Q: The target is a bacterial glutaredoxin: MESASLILTGKGKKRQEWNPASDDKANILKDVIGPSGNLRAPTWRIGNEFIVGFNPELYEEVFG

The starting minibinder is: SRREKIPEILGGGPDPEEIVAFFAHAKKLAERNEGIAKPMIAAMKKVLKNMEDKKLFLDAKKIILPYDFSPKLAKELEKAIEKREKKLGLNQ

A: All structures and outcomes here are computed rather than measured, with each effect judged by comparing the scores of predicted interfaces.

Q: What comes of changing the binder's arginine 2 to proline and phenylalanine 22 to serine?

A: Predicted binding is reduced. In the parent, the best design so far, loop residue Arg2 hydrogen-bonds to the backbone of target Glu61 and Val62. Phe22, in the first helix, rests against target Pro42, Phe54 and Tyr59, a patch that small, polar serine would probably cover poorly. The variant has no reliable pose, and the two effects cannot be separated.

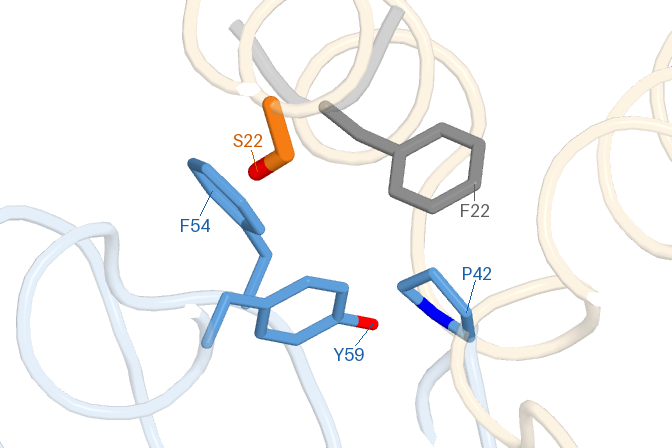
Phenylalanine 22 to serine, overlaid on the parent's pose, with the old side chain gray, the new one orange, and target Pro42, Phe54 and Tyr59 blue. These views use one predicted model apiece and draw its polar contacts as dashes; the text follows the consensus of the predictions, so the two can differ.

Q: How about glutamate 8 to aspartate with phenylalanine 22 to valine?

A: This is a predicted loss. The parent's Glu8, in the strand, pairs backbones with target Arg45 and forms a salt bridge to it. Aspartate keeps the charge with less reach, while valine offers less surface than Phe22. Either shortening could matter, but the model cannot place this variant confidently.

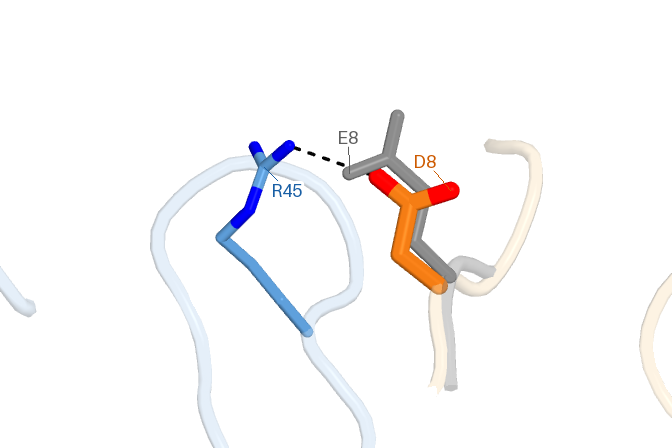
Glutamate 8 to aspartate, beside target Arg45.

Q: And phenylalanine 22 to isoleucine alone?

A: It is inferior by the score. Its pose is uncertain, but since isoleucine is also hydrophobic, the result suggests that target Pro42, Phe54 and Tyr59 prefer a broad aromatic ring to a branched chain.

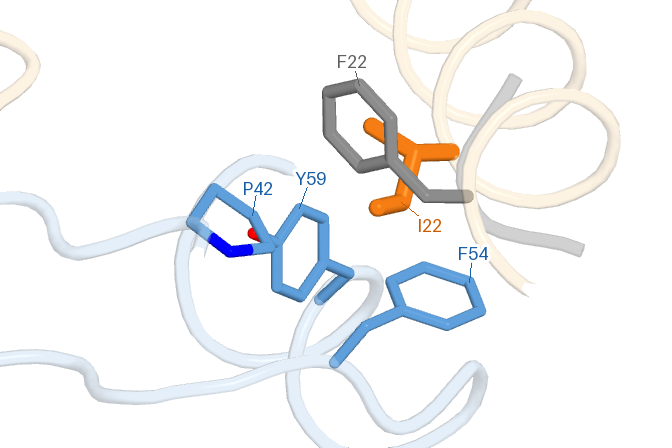
Phenylalanine 22 to isoleucine, with target Pro42, Phe54 and Tyr59.

Q: What does arginine 2 to proline do alongside arginine 32 to lysine?

A: Predicted binding is about unchanged, so the parent stays. Pro2 gives up the contacts with target Glu61 and Val62, while Lys32, in the first helix, preserves the salt bridge to target Glu60. Those Arg2 contacts seem dispensable, which points toward serine as the trouble in the first variant.

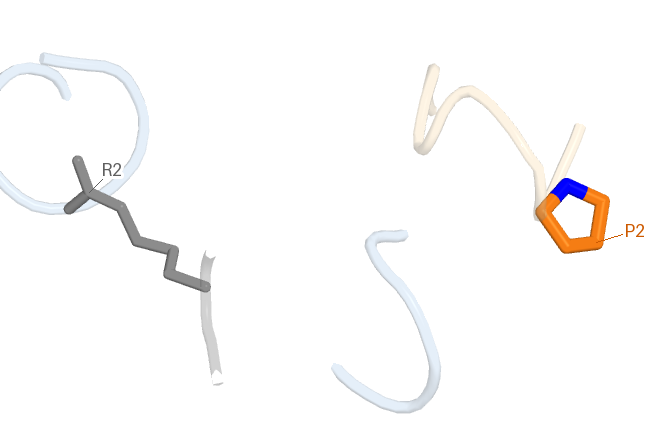
Arginine 2 to proline, with the parent overlaid on the variant's pose and no target residue near enough to draw.

Q: What about arginine 3 to lysine and isoleucine 36 to serine?

A: The pair brings a predicted gain, and both edits are kept. In the second helix, Ile36 lies against target Phe63, whereas Ser36 hydrogen-bonds to that residue's backbone. In the loop, Arg3 has no steady partner and Lys3 only grazes target Glu61, but neighbouring Arg2 gains a salt bridge to target Glu49. The new polar links may explain the gain, though neither edit is isolated.

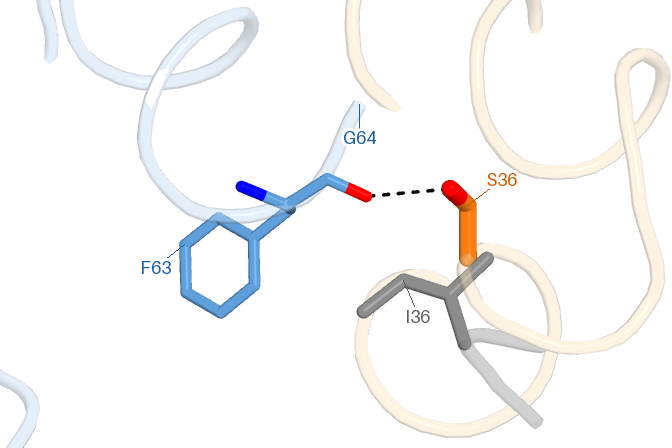
Isoleucine 36 to serine, near target Phe63 and Gly64.

Q: How does leucine 29 to lysine fare?

A: By the model, it is far less likely to bind. Leu29, in the first helix, sits against target Tyr59, and with lysine no dependable pose emerges. A plausible cause is the cost of burying a charge against a largely nonpolar surface.

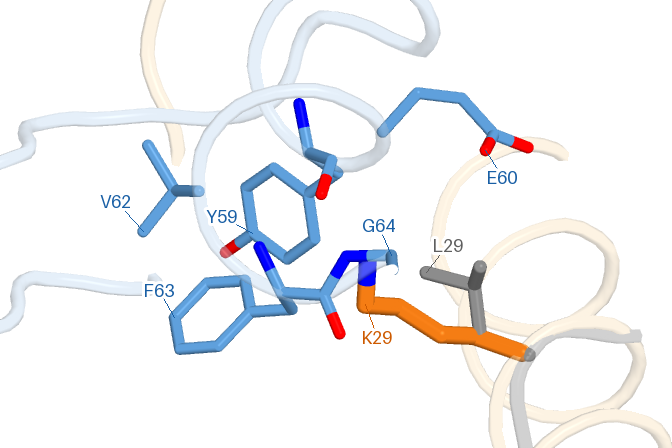
Leucine 29 to lysine, overlaid on the parent's pose near target Tyr59, Glu60 and Phe63.

Q: And lysine 5 to glutamine?

A: The score is about level, and the edit is not kept. In the binder's opening loop, Lys5 touches target Ile46, and Gln5 touches both Ile46 and Gly47. This contact apparently needs no positive charge.

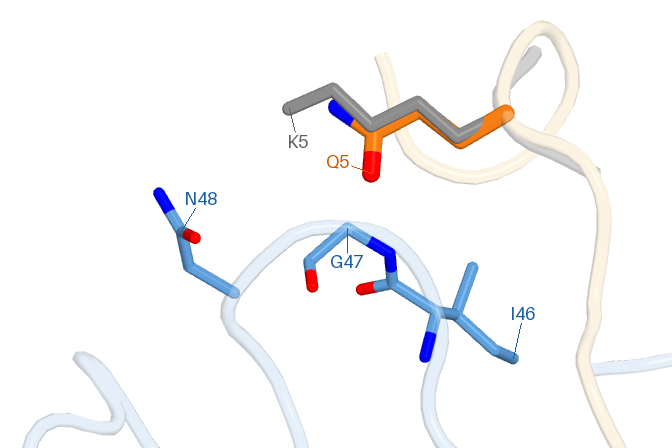
Lysine 5 to glutamine, with target Ile46, Gly47 and Asn48.

Q: What follows from proline 7 to leucine plus alanine 43 to leucine?

A: A predicted loss follows. The parent's loop residue Pro7 nestles among target Trp44, Ile46 and Phe63, and Ala43, in the second helix, also meets Trp44. Larger side chains may crowd that tryptophan, or the loop may miss proline's rigidity. Without a trustworthy pose, both remain guesses.

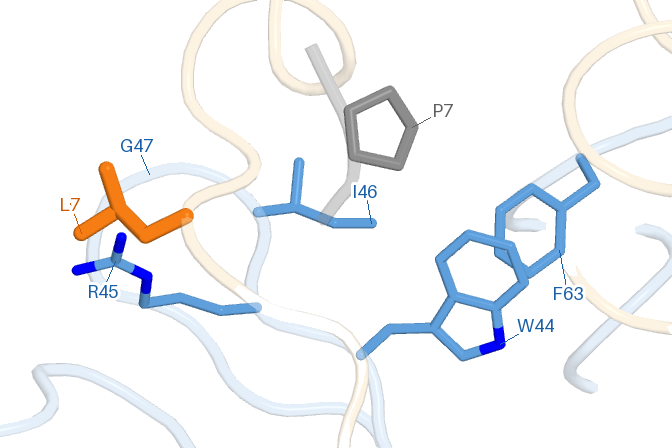
Proline 7 to leucine, overlaid on the parent's pose by target Trp44, Ile46 and Phe63.

Q: What about histidine 25 to phenylalanine with proline 39 to isoleucine?

A: The variant is inferior by the score. His25, in the first helix, contacts target Phe54 and Pro56 and hydrogen-bonds to Glu60. Pro39, in the second, meets target Trp44 and Phe63. Both replacements add bulk that might not fit, but the pose is too uncertain to show it.

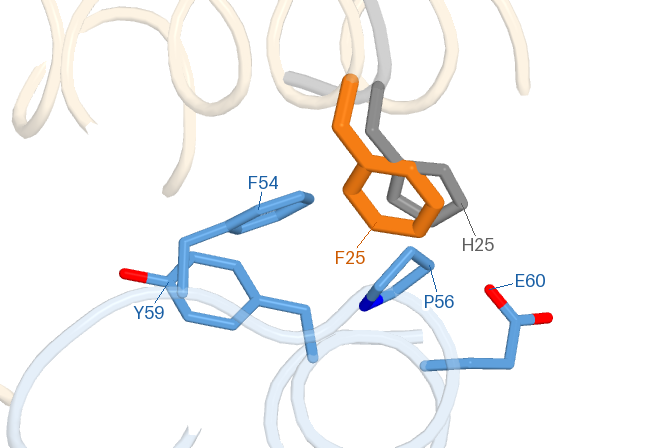
Histidine 25 to phenylalanine, with target Phe54, Pro56, Tyr59 and Glu60.

Q: And histidine 25 to valine by itself?

A: Predicted binding is improved, making this the parent. Val25 keeps the packing against target Phe54 and Pro56 but loses the hydrogen bond to Glu60. Elsewhere, binder Gly11 gains a backbone hydrogen bond with target Thr43, and binder Pro14 and Glu18 reach target Pro42 and Phe54, respectively, while binder Pro39 leaves target Phe63. A compact nonpolar side chain may let the binder settle better, outweighing the lost bond.

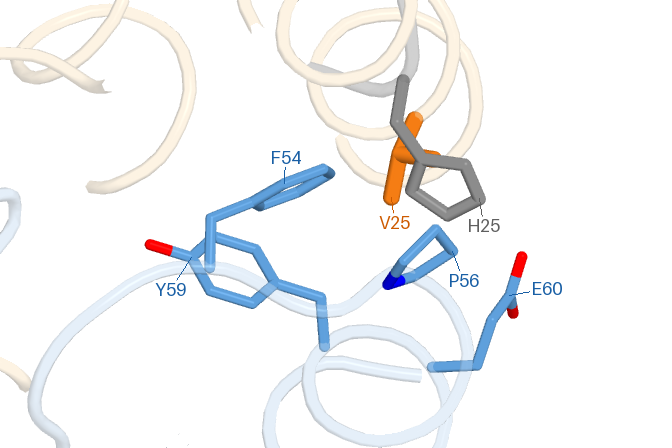
Histidine 25 to valine, with target Phe54, Pro56, Tyr59 and Glu60.

Q: How do alanine 26 to leucine and arginine 32 to lysine do together?

A: They are superior by the score, and both carry forward. Ala26, in the first helix, has no steady contact, but Leu26 reaches target Tyr59, as binder Val25 now does. Lys32 loses the salt bridge to target Glu60. Binder Ile9 gains packing against target Pro42, while contacts from binder Leu10, Gly11 and Glu18 drop away. Better cover for target Tyr59 is a plausible reason, especially as Lys32 appears in an earlier neutral pair, but Leu26 is not isolated.

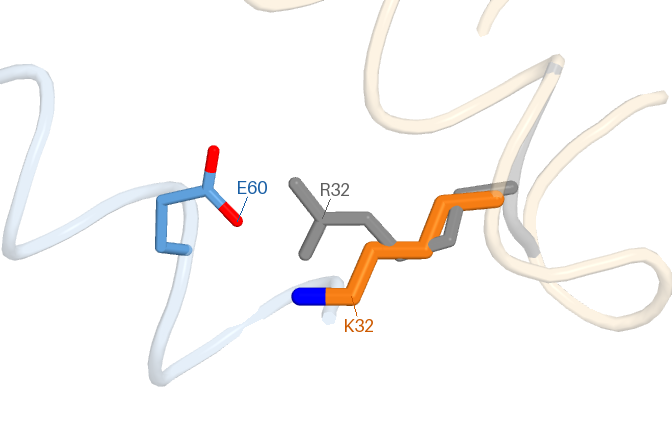
Arginine 32 to lysine, beside target Glu60.

Q: What happens with glycine 13 to aspartate and alanine 21 to serine?

A: The binder becomes less likely to bind, by the model. Its loop position 13 only brushes target Ala41 either way, and Ser21, in the first helix, still meets target Phe54. The binder's strand region gains some contacts but loses one with target Pro42. A hydroxyl may suit the aromatic ring less well than alanine's methyl, though the contacts give no clear explanation.

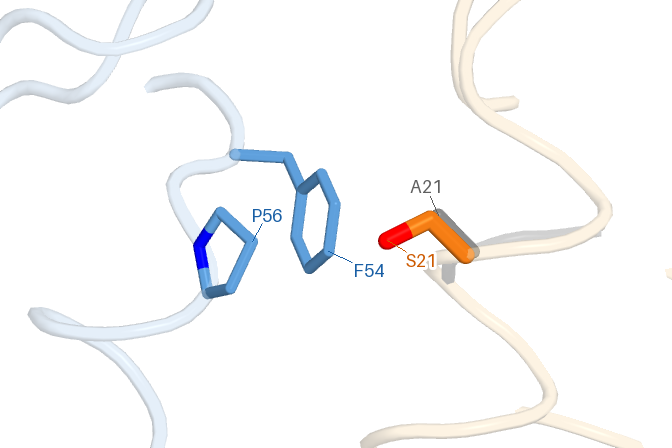
Alanine 21 to serine, near target Phe54 and Pro56.

Q: And proline 7 to phenylalanine with lysine 28 to arginine?

A: Predicted binding is reduced. Phe7 retains target Ile46 and Phe63 but loses Trp44, and binder Arg2 slips off target Ile46. In the first helix, Arg28 keeps lysine's salt bridge to target Glu60 without its packing. Either edit could be responsible, although both variants that replace Pro7 are consistent with a site that suits its compact ring.

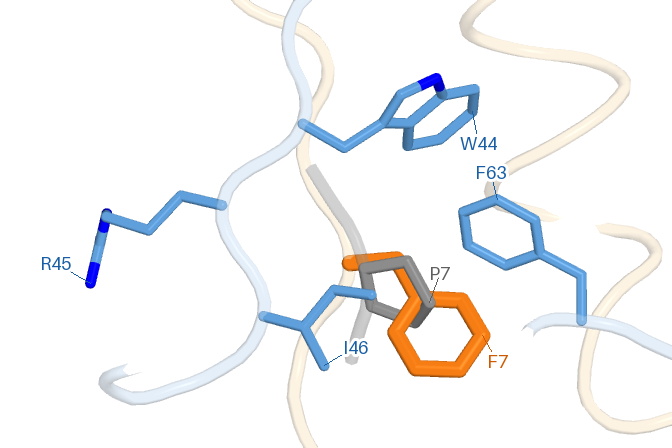
Proline 7 to phenylalanine, with target Trp44, Ile46 and Phe63.

Q: What about glutamate 18 to isoleucine and leucine 29 to glutamine?

A: The predicted loss is large. In the parent's first helix, Glu18 leans on target Phe54, and Leu29 now contacts target Tyr59, Glu60 and Phe63. The variant cannot be placed reliably. Polar glutamine may disrupt that packing, echoing lysine at the same position, though Ile18 could contribute.

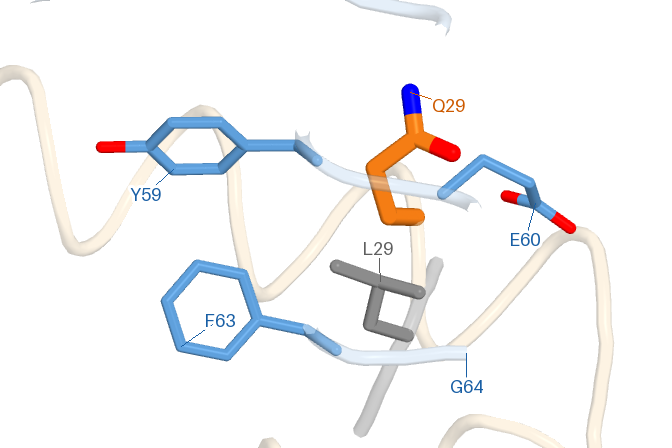
Leucine 29 to glutamine, with target Tyr59, Glu60 and Phe63.

Q: How does leucine 10 to tyrosine fare with phenylalanine 22 to leucine?

A: By the score, it is inferior. In the strand, Tyr10 keeps the backbone bond to target Thr43 but trades packing there for a hydrogen bond to target Arg45. Leu22 holds target Phe54 and Tyr59 but misses Pro42, again suggesting that phenylalanine spans this patch better. Binder Asn33 and Ser36 also lose hydrogen bonds to the target's backbone, so the cause may be shared.

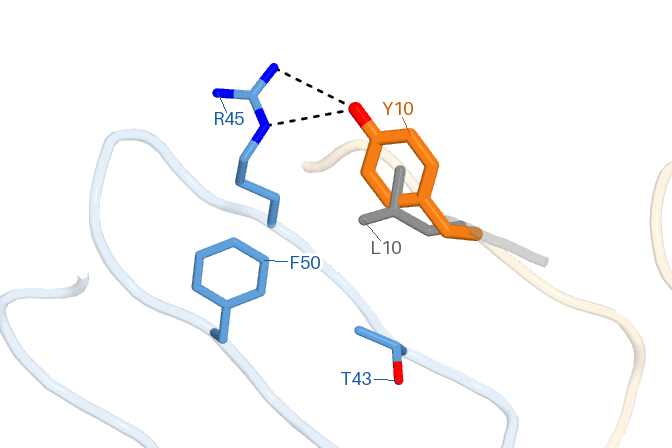
Leucine 10 to tyrosine, with target Thr43, Arg45 and Phe50.

Q: And asparagine 33 to leucine?

A: Predicted binding is essentially unchanged, and the parent stands. Asn33, in the loop between the helices, hydrogen-bonds to the backbone of target Phe63 and Gly64. Leu33 merely skims Phe63, and binder Ser36 loses its bond there too. These bonds seem to add little, perhaps because water can replace them.

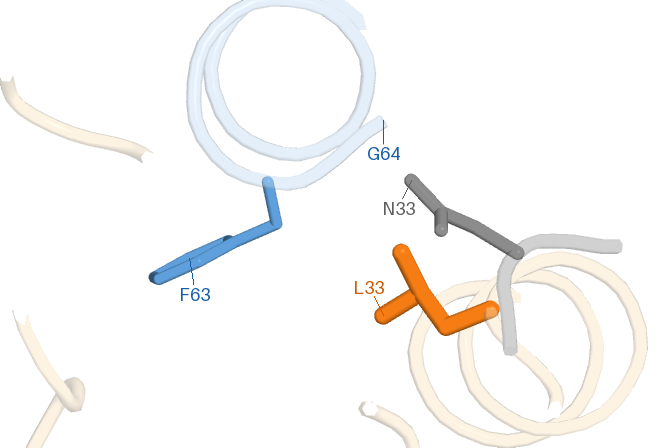
Asparagine 33 to leucine, beside target Phe63 and Gly64.

Q: What comes of glycine 13 to methionine and leucine 29 to threonine?

A: The model rates this variant much less likely to bind. Met13, like glycine, hardly meets the target. Thr29 keeps target Phe63 but loses Tyr59 and Glu60, and binder Ile9 leaves target Pro42. New packing by binder Arg2 and Leu10 evidently does not compensate. Given the other variants at position 29, the shorter, more polar threonine is the likelier cause.

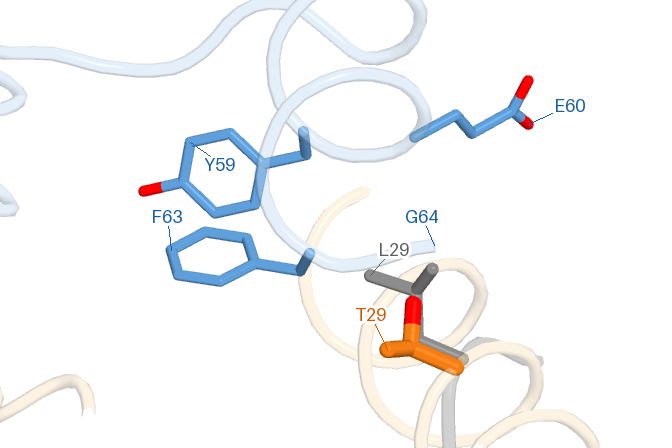
Leucine 29 to threonine, with target Tyr59, Glu60 and Phe63.

Q: What about glycine 13 to serine with phenylalanine 22 to aspartate?

A: Predicted binding is sharply reduced. The parent's Gly13 only grazes target Ala41 and Pro42, whereas Phe22 covers target Pro42, Phe54 and Tyr59. Swapping that ring for a short, charged side chain is probably costly, though the model finds no convincing pose and Ser13 may play a part.

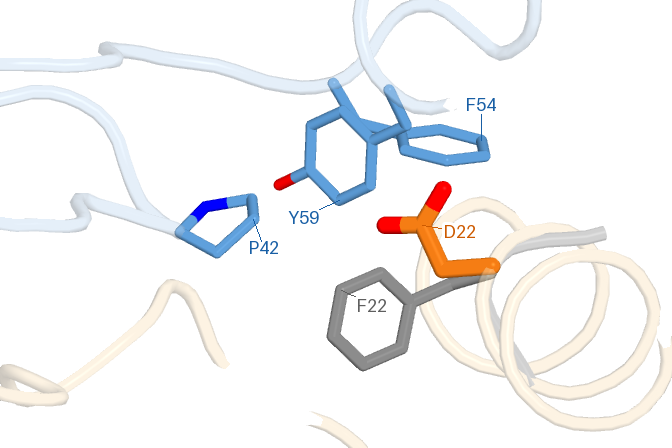
Phenylalanine 22 to aspartate, overlaid on the parent's pose by target Pro42, Phe54 and Tyr59.

Q: Which design is best overall?

A: It combines arginine 3 to lysine, histidine 25 to valine, alanine 26 to leucine, arginine 32 to lysine and isoleucine 36 to serine. It is far superior to the start by the score, and its interface is confidently predicted.

Its sequence is: SRKEKIPEILGGGPDPEEIVAFFAVLKKLAEKNEGSAKPMIAAMKKVLKNMEDKKLFLDAKKIILPYDFSPKLAKELEKAIEKREKKLGLNQ

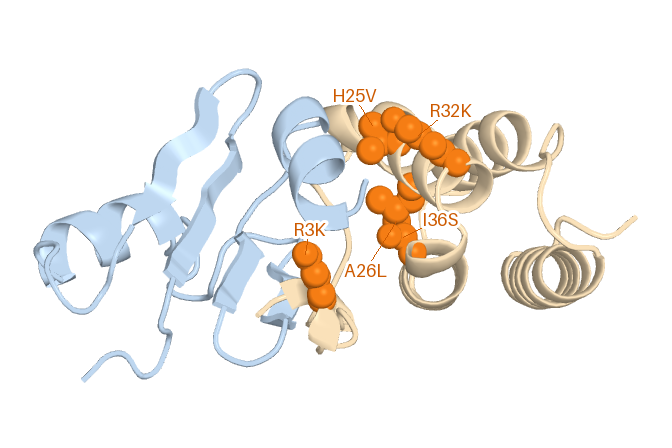
The final complex, with the target pale blue, the binder pale orange and side chains that differ from the start as orange spheres.

Q: What does this target want from a binder?

A: The predictions favor a close-fitting nonpolar helix face over target Pro42, Phe54, Tyr59 and Phe63. On the binder, that means aromatic phenylalanine at 22, leucine at 29 and compact valine at 25, each supported by a single-edit variant. Paired edits give weaker support for leucine at 26, alanine at 21, and small Pro7 and Ala43 beside target Trp44. The best design also retains the strand pairing of Glu8 and Leu10 with target Arg45 and Thr43.

Binder positions 5 and 33 look tolerant, and an individual hydrogen bond or salt bridge can often be spared. The predictions argue against losing the ring at 22 and, tentatively, against added bulk around target Trp44. Above all, they disfavor variants with a negative charge at 22 or a polar or charged side chain at 29.